User: What chemical problem does this site on a YafQ family toxin, from a bacterial type II toxin-antitoxin system, pose for a nanobody?

Target sequence: MLTPEKSTQFKRDQRKAEKQGKDFAKLRDVIKLLLEEKPLPQKCVDHLLSGNWKGYRDCHIENDWVLIYKIDKSQKVLLLQRLGSHAELFG

Starting nanobody: QLQLQESGPGLVKPSETLSLTCTVSGGSVSDLFYYVGWIRQPPGKGLEWIGHIINGRFTYYEPSLENRVTISVDTSKNQFSLKLSSVTAADTAVYYCAREDLFTPTEHRGQGTLVTVSS

The two are predicted to dock like this:
């Protein structure tokens, strides 16, 4: 099982999502799969990012709610980097 | 209701070991997907992260303290502890224990305990 770490920006993103009324059970379900190194459901559209996000992955918790994360396999760390809408993260 | 309470000596001599215990009620020190750990606030300064344990197993420390700090868990007493060796006056601070949820922005913090390093 990977060890989770939250970035400072991810912690701020969590507070914003709470104020927006997001369903944190959905986030928990995705993070549990990532921690166990299990494949995400196809609906999450999990994929590798490029450019400024090289080395990071993007998956959809739900329709416009995205998790940006990175797996360091040598350290066995799951870095939770960002959480938010496409506009908030990429716009 | 989840509560955290720090305990331990308020006065420690230079070169000795600072030892604090945090007692958790209303939750477990080893609950999955929770961090438990220690932070401190030296006089007139901001909060400094010392270290934490995630899932009761995986320990992480502030790099500048790593060679002097040990954080451990006693699940039978539902407690976790801080040991900071070779203390100096620079280690004088208010020490807080804390428990943070992985999935939500929820954090619980003890009321804090002042530890003074003085001869």
């Amino acid at each position: 099982m990977l060890t989770p770490e939250k970035s400072t920006q991810f912690k701020r993103d969590q507070r914003k999502a709470e104020k927006q009324g997001k369903d944190f059970a959905k986030l928990r379900d995705v993070i549990k799969l990532l921690l166990e190194e299990k494949p995400l459901p196809q609906k999450c559209v999990d994929h590798l990012l490029s450019g400024n996000w090289k080395g990071y992955r993007d998956c959809h918790i739900e329709n416009d709610w995205v998790l940006i994360y990175k797996i360091d396999k040598s350290q066995k760390v799951l870095l939770l980097q960002r959480l938010g809408s496409h506009a908030e993260l990429f716009g | 209701q989840l509560q955290l309470q720090e305990s331990g000596p308020g006065l420690v001599k230079p070169s000795e070991t600072l030892s604090l215990t945090c007692t958790v009620s209303g939750g477990s020190v080893s609950d999955l997907f929770y961090y438990v750990g220690w932070i401190r606030q030296p006089p007139g300064k901001g909060l400094e992260w010392i270290g934490h344990i995630i899932n009761g197993r995986f320990t992480y420390y502030e790099p500048s303290l790593e060679n002097r700090v040990t954080i451990s868990v006693d699940t039978s007493k539902n407690q976790f502890s801080l040991k900071l060796s070779s203390v100096t006056a620079a280690d004088t601070a208010v020490y807080y224990c804390a428990r943070e949820d992985l999935f939500t922005p929820t954090e619980h913090r003890g009321q804090g305990t002042l530890v003074t390093v003085s001869s």

Model: The site mixes charge with nonpolar surface. On the target, a strand from Thr3 to Lys6 offers backbone hydrogen bonding, while nearby helices carry hydrophobic Phe24, Ile31 and Leu35 among charged Lys11, Arg15, Glu18, Arg28 and Lys32. A binder has to cover the greasy parts without burying polar groups unpaired.

The structures are modelled, so every effect on binding is a prediction, not a measurement. Numbering runs sequentially along each chain, with no antibody scheme.

User: Taking the starting nanobody as the baseline, what does Y35M/E100D/L102W do?

Model: The modelled interaction gets much weaker, and the design has no reliable placement. In the baseline, Tyr35 hydrogen bonds to the backbone of target Pro4, Glu100 forms salt bridges with target Lys6 and Lys11, and Leu102 rests against Pro4 and Lys6. Methionine lacks the hydroxyl, aspartate has less reach and tryptophan needs more room, so any could contribute.

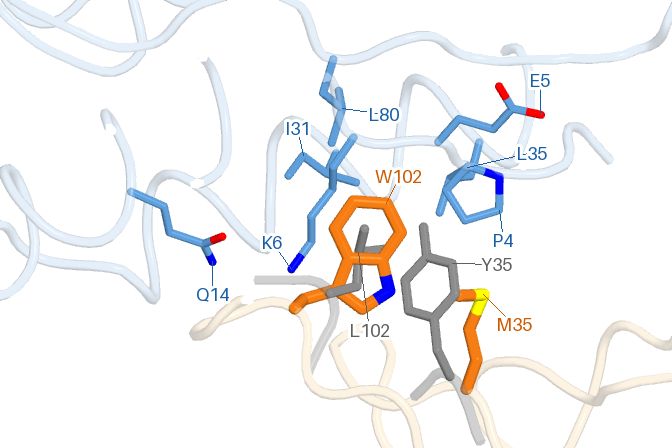
L102W and Y35M near target Pro4, Lys6 and Ile31, with old side chains gray, new ones orange and target residues blue. Only one of the repeated predictions is pictured each time, with dashes for its possible hydrogen bonds; the text goes by what most predictions agree on, which may be fewer bonds.

User: And Y35L alone, in CDR1?

Model: It is far inferior by the score. Leucine is hydrophobic but cannot reproduce the tyrosine's hydrogen bond to the backbone of target Pro4. No dependable pose emerges, which suggests that the hydroxyl, the ring or both help seat the nanobody on the strand.

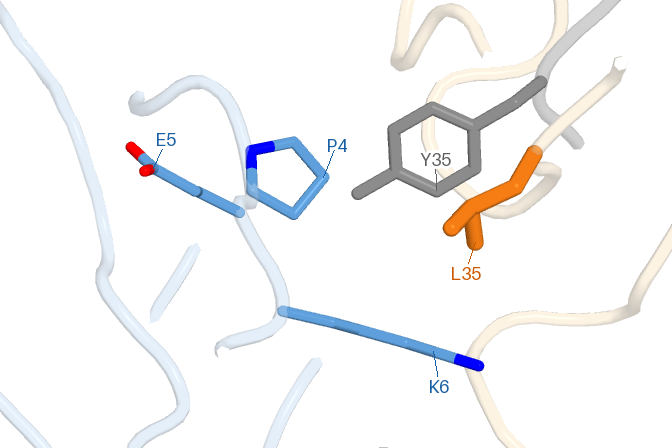
Y35L beside target Pro4, Glu5 and Lys6.

User: What about F33I in the same loop?

Model: The modelled interaction weakens sharply. Phe33 lies against Lys32 and Leu35 on a target helix. The shorter, branched isoleucine probably cannot cover that surface as a flat ring does, though its own position is uncertain.

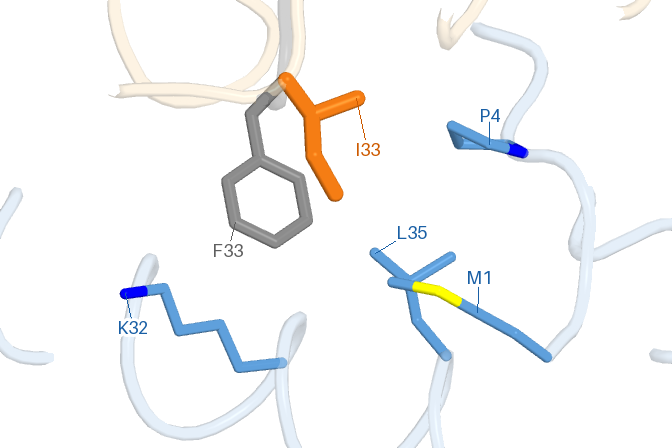
F33I with target Met1, Pro4, Lys32 and Leu35.

User: How does I54R/F103M/P105S fare?

Model: By the score it is far inferior, with no settled binding geometry. In the baseline, Ile54 of CDR2 touches target Pro4. In CDR3, Phe103 meets target Arg28, Ile31 and Lys32, and Pro105 meets target Gln14, Arg15, Glu18 and Phe24. The design adds a charge, removes an aromatic ring and frees the backbone all at once, so the causes cannot be separated.

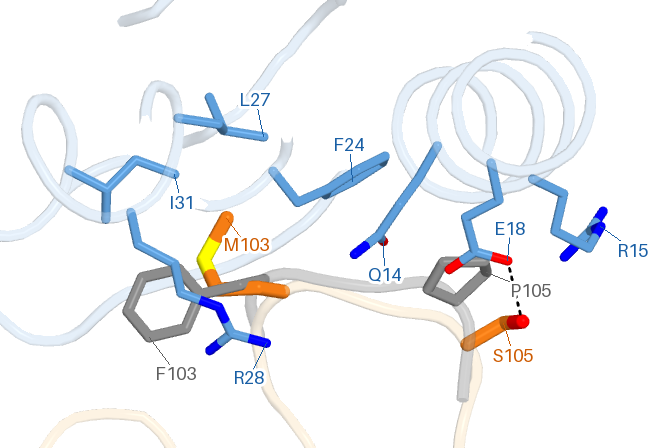
F103M and P105S among target Gln14, Phe24, Arg28 and Ile31.

User: What happens with F58W in CDR2?

Model: The modelled interaction gets weaker, so the starting design remains the baseline. Phe58 leans on target Thr3. The larger indole may fit that spot poorly, but the placement is too uncertain to show how.

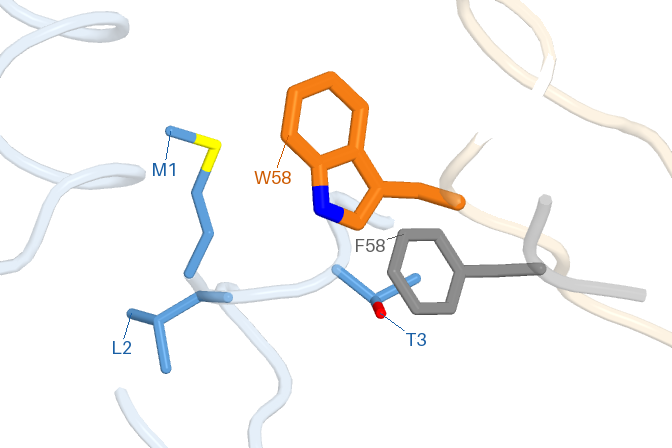
F58W next to target Met1, Leu2 and Thr3.

User: And F33Y?

Model: The modelled interaction gets much stronger, and this design becomes the baseline. Tyr33 covers target Lys32 and Leu35 just as phenylalanine does, so those contacts do not explain the gain. Taken with the isoleucine result, it suggests that this position suits an aromatic ring, perhaps with a polar tip that is comfortable near water and lysine.

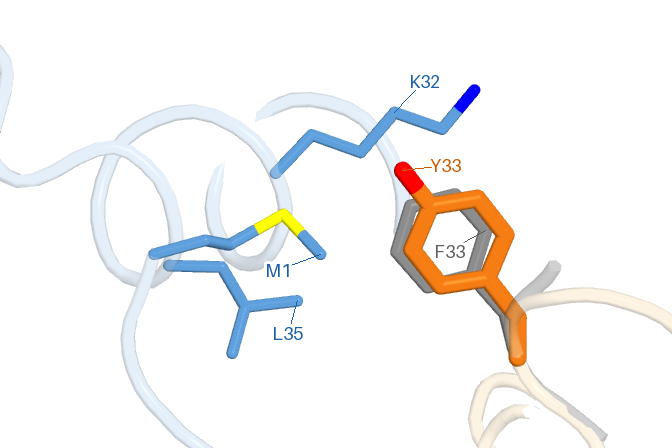
F33Y alongside target Met1, Lys32 and Leu35.

User: With Tyr33 carried forward, what does Y35I/L102G/P105N do?

Model: That design is far inferior by the score and cannot be placed with confidence. Isoleucine lacks the hydroxyl that reaches target Pro4, and glycine has no side chain to lay against target Pro4 and Lys6. Adding glycine while removing proline may also loosen CDR3, whose backbone bonds to target Lys6 and Gln14 in the baseline.

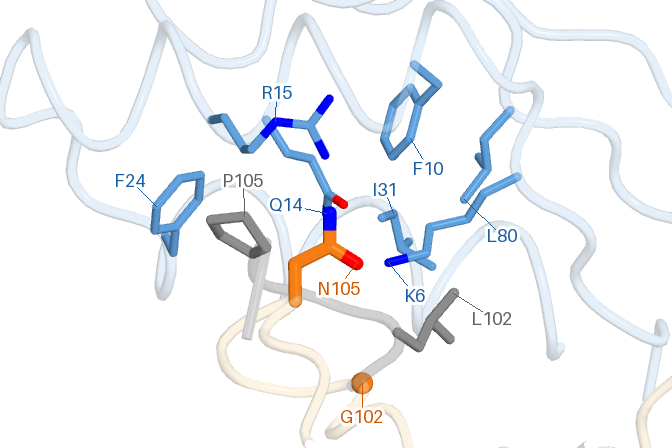
L102G and P105N laid onto the earlier design's pose, near target Lys6, Gln14, Arg15 and Phe24.

User: How about I54V/D101Y/L102F?

Model: The modelled interaction is much weaker, although most contacts survive. Val54 touches target Thr3 and Pro4, Tyr101 keeps the backbone hydrogen bond to target Lys6, and the binder's Thr104 gains one. Phe102 still meets Pro4 and Lys6 but loses the backbone bond to target Gln14. Its bulk may shift the loop, though no mutation is isolated here.

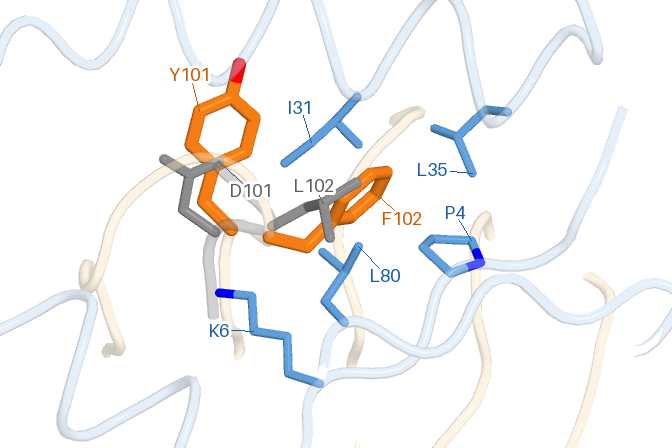
L102F and D101Y with target Pro4, Lys6, Ile31 and Leu80.

User: What comes of Y35W/H52Y/F103V?

Model: A far inferior design by the score. Trp35 spreads over target Pro4, Glu5 and Lys6 without the tyrosine's hydrogen bond, and Tyr52 loses the bond that His52 makes to target Glu5. Val103 trades target Ile31 and Lys32 for Phe24 and Leu27, and binder Ile54 leaves Pro4. New contacts with target Met1 and Leu80 apparently cannot make up for these losses.

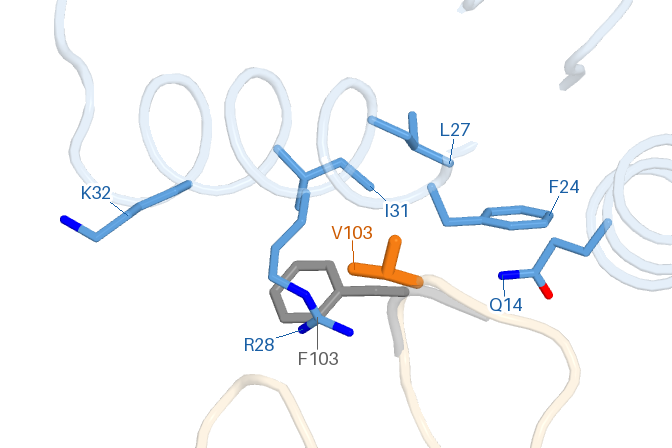
F103V among target Phe24, Leu27, Arg28, Ile31 and Lys32.

User: And F58Y/Y60N/F103S?

Model: The modelled interaction becomes far weaker, leaving no trustworthy pose. In the baseline, Phe58 contacts target Thr3, while Tyr60 only grazes target Glu5. A small, polar serine seems a poor substitute for Phe103 against target Arg28, Ile31 and Lys32, but the CDR2 mutations may share the blame.

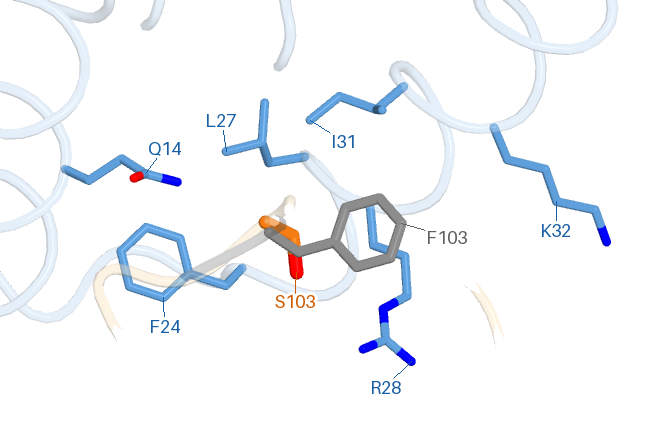
F103S near target Gln14, Arg28, Ile31 and Lys32.

User: What does Y35G/H52G/L102Y give?

Model: It is much inferior by the score, and its placement is unresolved. The glycines remove the side chains that hydrogen bond to target Pro4 and Glu5. Tyrosine also puts a large, polar-tipped ring where Leu102 fits against the target strand, possibly crowding it.

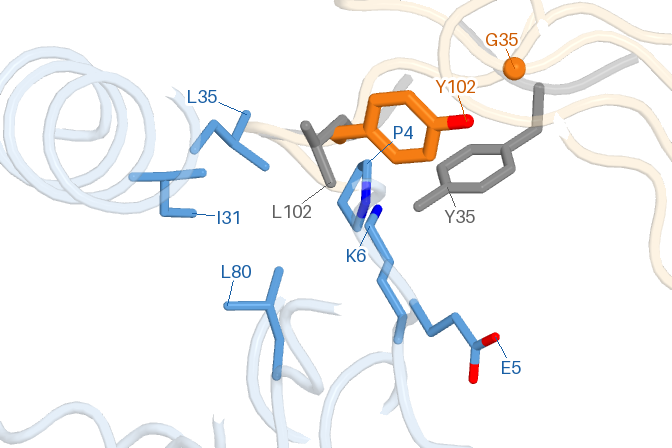
L102Y and Y35G beside target Pro4, Glu5, Lys6 and Leu80.

User: How does D31E/Y60K/T104Y compare?

Model: It is superior by the score, and all three mutations join the baseline. Lys60 rests against target Glu5, which Tyr60 hardly reaches, and their opposite charges may help. Tyr104 contacts target Phe24 as threonine does, but offers it an aromatic partner. Neither Asp31 nor Glu31 in CDR1 makes a steady target contact. Which mutation supplies the gain is unknown.

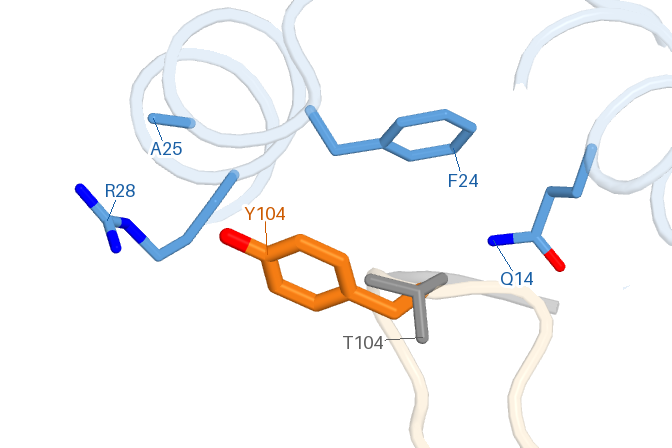
T104Y with target Gln14, Phe24, Ala25 and Arg28.

User: What about I54F/K60Y/Y104T?

Model: The modelled interaction is essentially unchanged, so the baseline stays. Phe54, Tyr60 and Thr104 keep the contacts with target Pro4, Glu5 and Phe24, respectively. Thr104 adds a backbone hydrogen bond to target Lys6, and binder Tyr35 gains packing against Pro4. Either the two reversions cost little or Phe54 offsets them, so neither Lys60 nor Tyr104 looks indispensable.

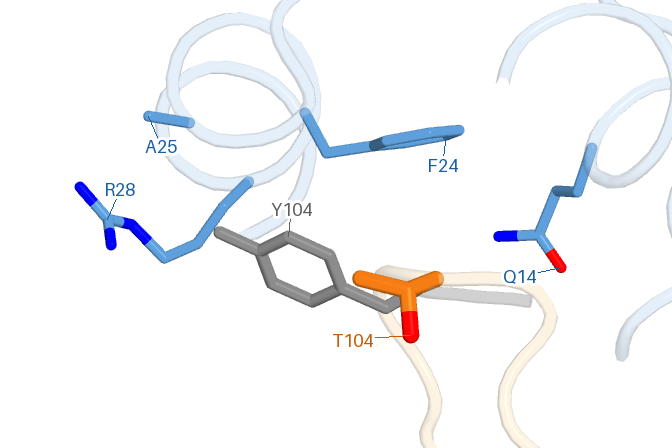
Y104T near target Gln14, Phe24, Ala25 and Arg28.

User: And F103Y on its own?

Model: The modelled interaction weakens greatly. Tyr103 keeps the backbone bond to target Gln14 and still touches Arg28 and Ile31, but both it and binder Tyr33 lose contact with target Lys32. A hydroxyl is costly to bury without a partner and may displace the ring here. The same substitution thus has opposite predicted effects at binder positions 33 and 103.

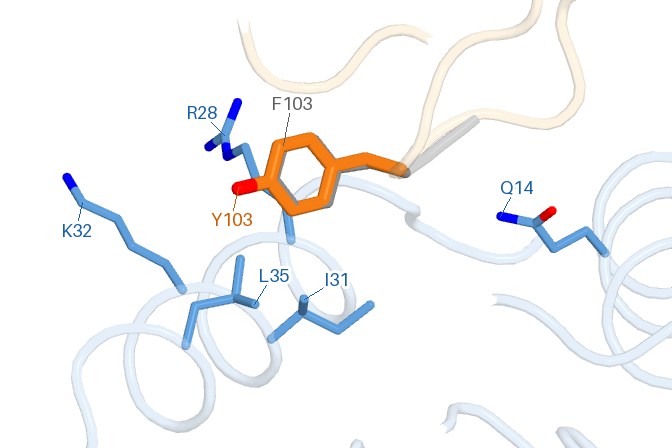
F103Y beside target Arg28, Ile31, Lys32 and Leu35.

User: What is the effect of F58L/Y104F/P105M?

Model: By the score, this design is far inferior. The mutated positions keep their partners, Phe104 also reaches target Ala25, and binder Lys60 gains a salt bridge to target Glu5. However, the binder's Tyr35 and His52 lose their hydrogen bonds, and Glu100 loses its salt bridge to target Lys6. The mutations seem to disturb polar contacts elsewhere, perhaps by changing how the nanobody sits.

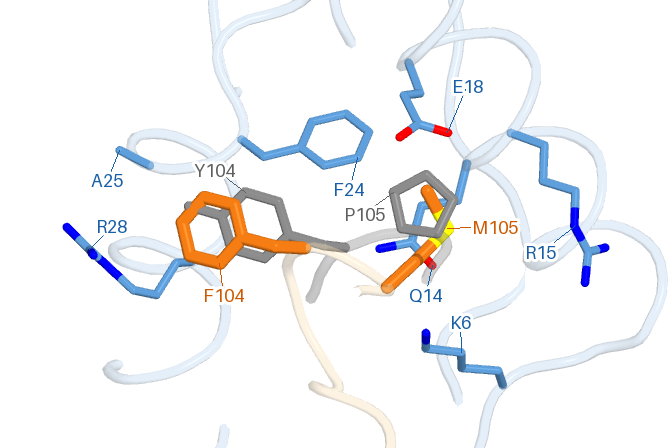
P105M and Y104F among target Gln14, Arg15, Glu18, Phe24 and Ala25.

User: How about Y35L/E100P/Y104L?

Model: The modelled interaction gets much weaker, with no reliable geometry. Y35L is already damaging alone in the starting design. In addition, proline removes the Glu100 charge that pairs with target Lys6 and Lys11, and leucine replaces the ring against target Phe24. Their separate costs are unknown.

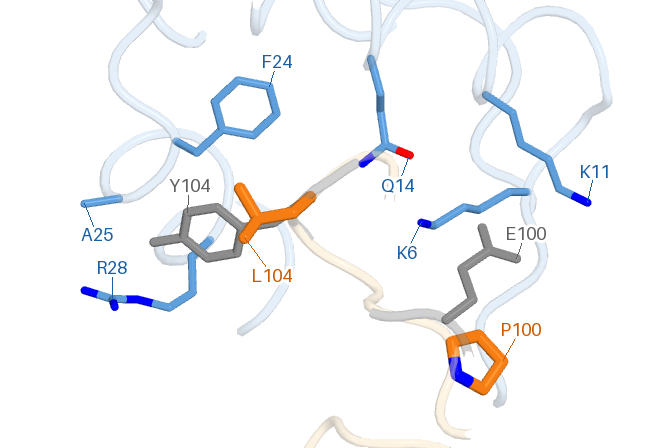
Y104L and E100P with target Lys6, Lys11 and Phe24.

User: What does P105H do?

Model: It leaves the design far inferior by the score. His105 gains a hydrogen bond to target Arg15 and a backbone hydrogen bond with Glu18, but gives up proline's packing against target Glu18 and Phe24. Proline's compact, rigid ring is probably worth more here than polar bonds that must compete with water.

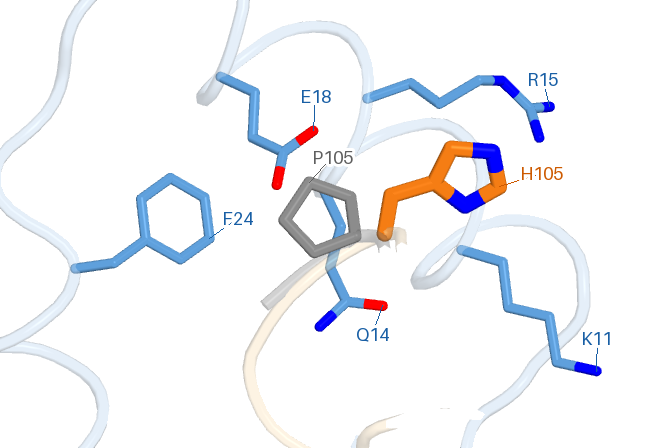
P105H near target Gln14, Arg15, Glu18 and Phe24.

User: And D101T?

Model: The modelled interaction gets weaker. Threonine keeps the backbone hydrogen bond to target Lys6, so the contacts offer no explanation. Aspartate may help hold the shape of CDR3.

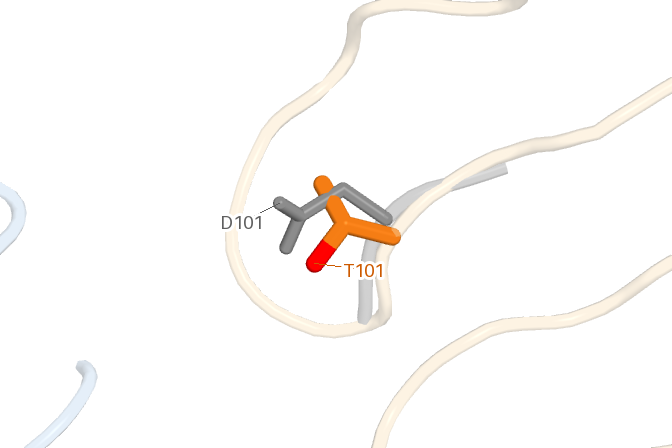
D101T, with no target residue close enough to be drawn.

User: Which design is best overall?

Model: The one carrying D31E/F33Y/Y60K/T104Y. It is far superior to the start by the score, and its interface is predicted with confidence.

Final nanobody: QLQLQESGPGLVKPSETLSLTCTVSGGSVSELYYYVGWIRQPPGKGLEWIGHIINGRFTKYEPSLENRVTISVDTSKNQFSLKLSSVTAADTAVYYCAREDLFYPTEHRGQGTLVTVSS

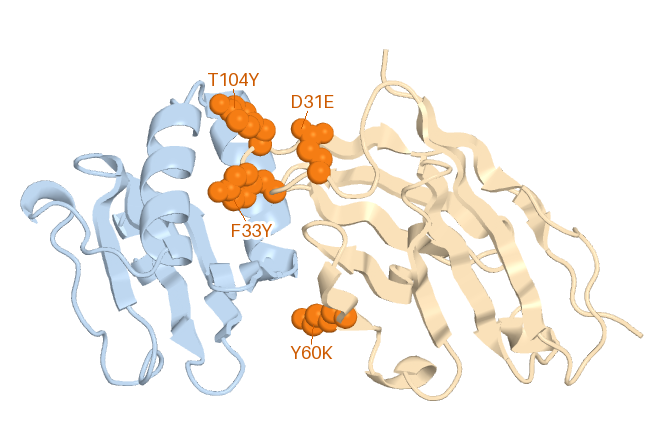
The whole final complex, with the target pale blue, the binder pale orange and side chains that differ from the start as orange spheres.

User: So what does this target want from a binder?

Model: The predictions favor polar anchoring along its strand and closely fitted rings against its helices. On the strand, binder Tyr35 and His52 hydrogen bond to target Pro4 and Glu5, and the CDR3 backbone bonds to target Lys6. The long acidic side chain of binder Glu100 pairs with that lysine and with helical Lys11. Binder Phe58 and the medium-sized Leu102 add nonpolar packing, and aspartate is preferred to threonine at 101. The evidence for positions 52, 100 and 102 comes only from combined mutations.

Against the helices, the favored binder residues are tyrosine at 33, phenylalanine at 103 and proline at 105. Positions 54, 60 and 104 appear more tolerant.

The predictions argue against replacing Tyr35, putting isoleucine at 33, enlarging Phe58 to tryptophan, adding a hydroxyl to Phe103 or giving up Pro105. Every design with glycine or an aromatic residue at 102 is also far inferior by the score. Extra contacts seem to be worth little when they come at the expense of the hydrogen bonds to the strand.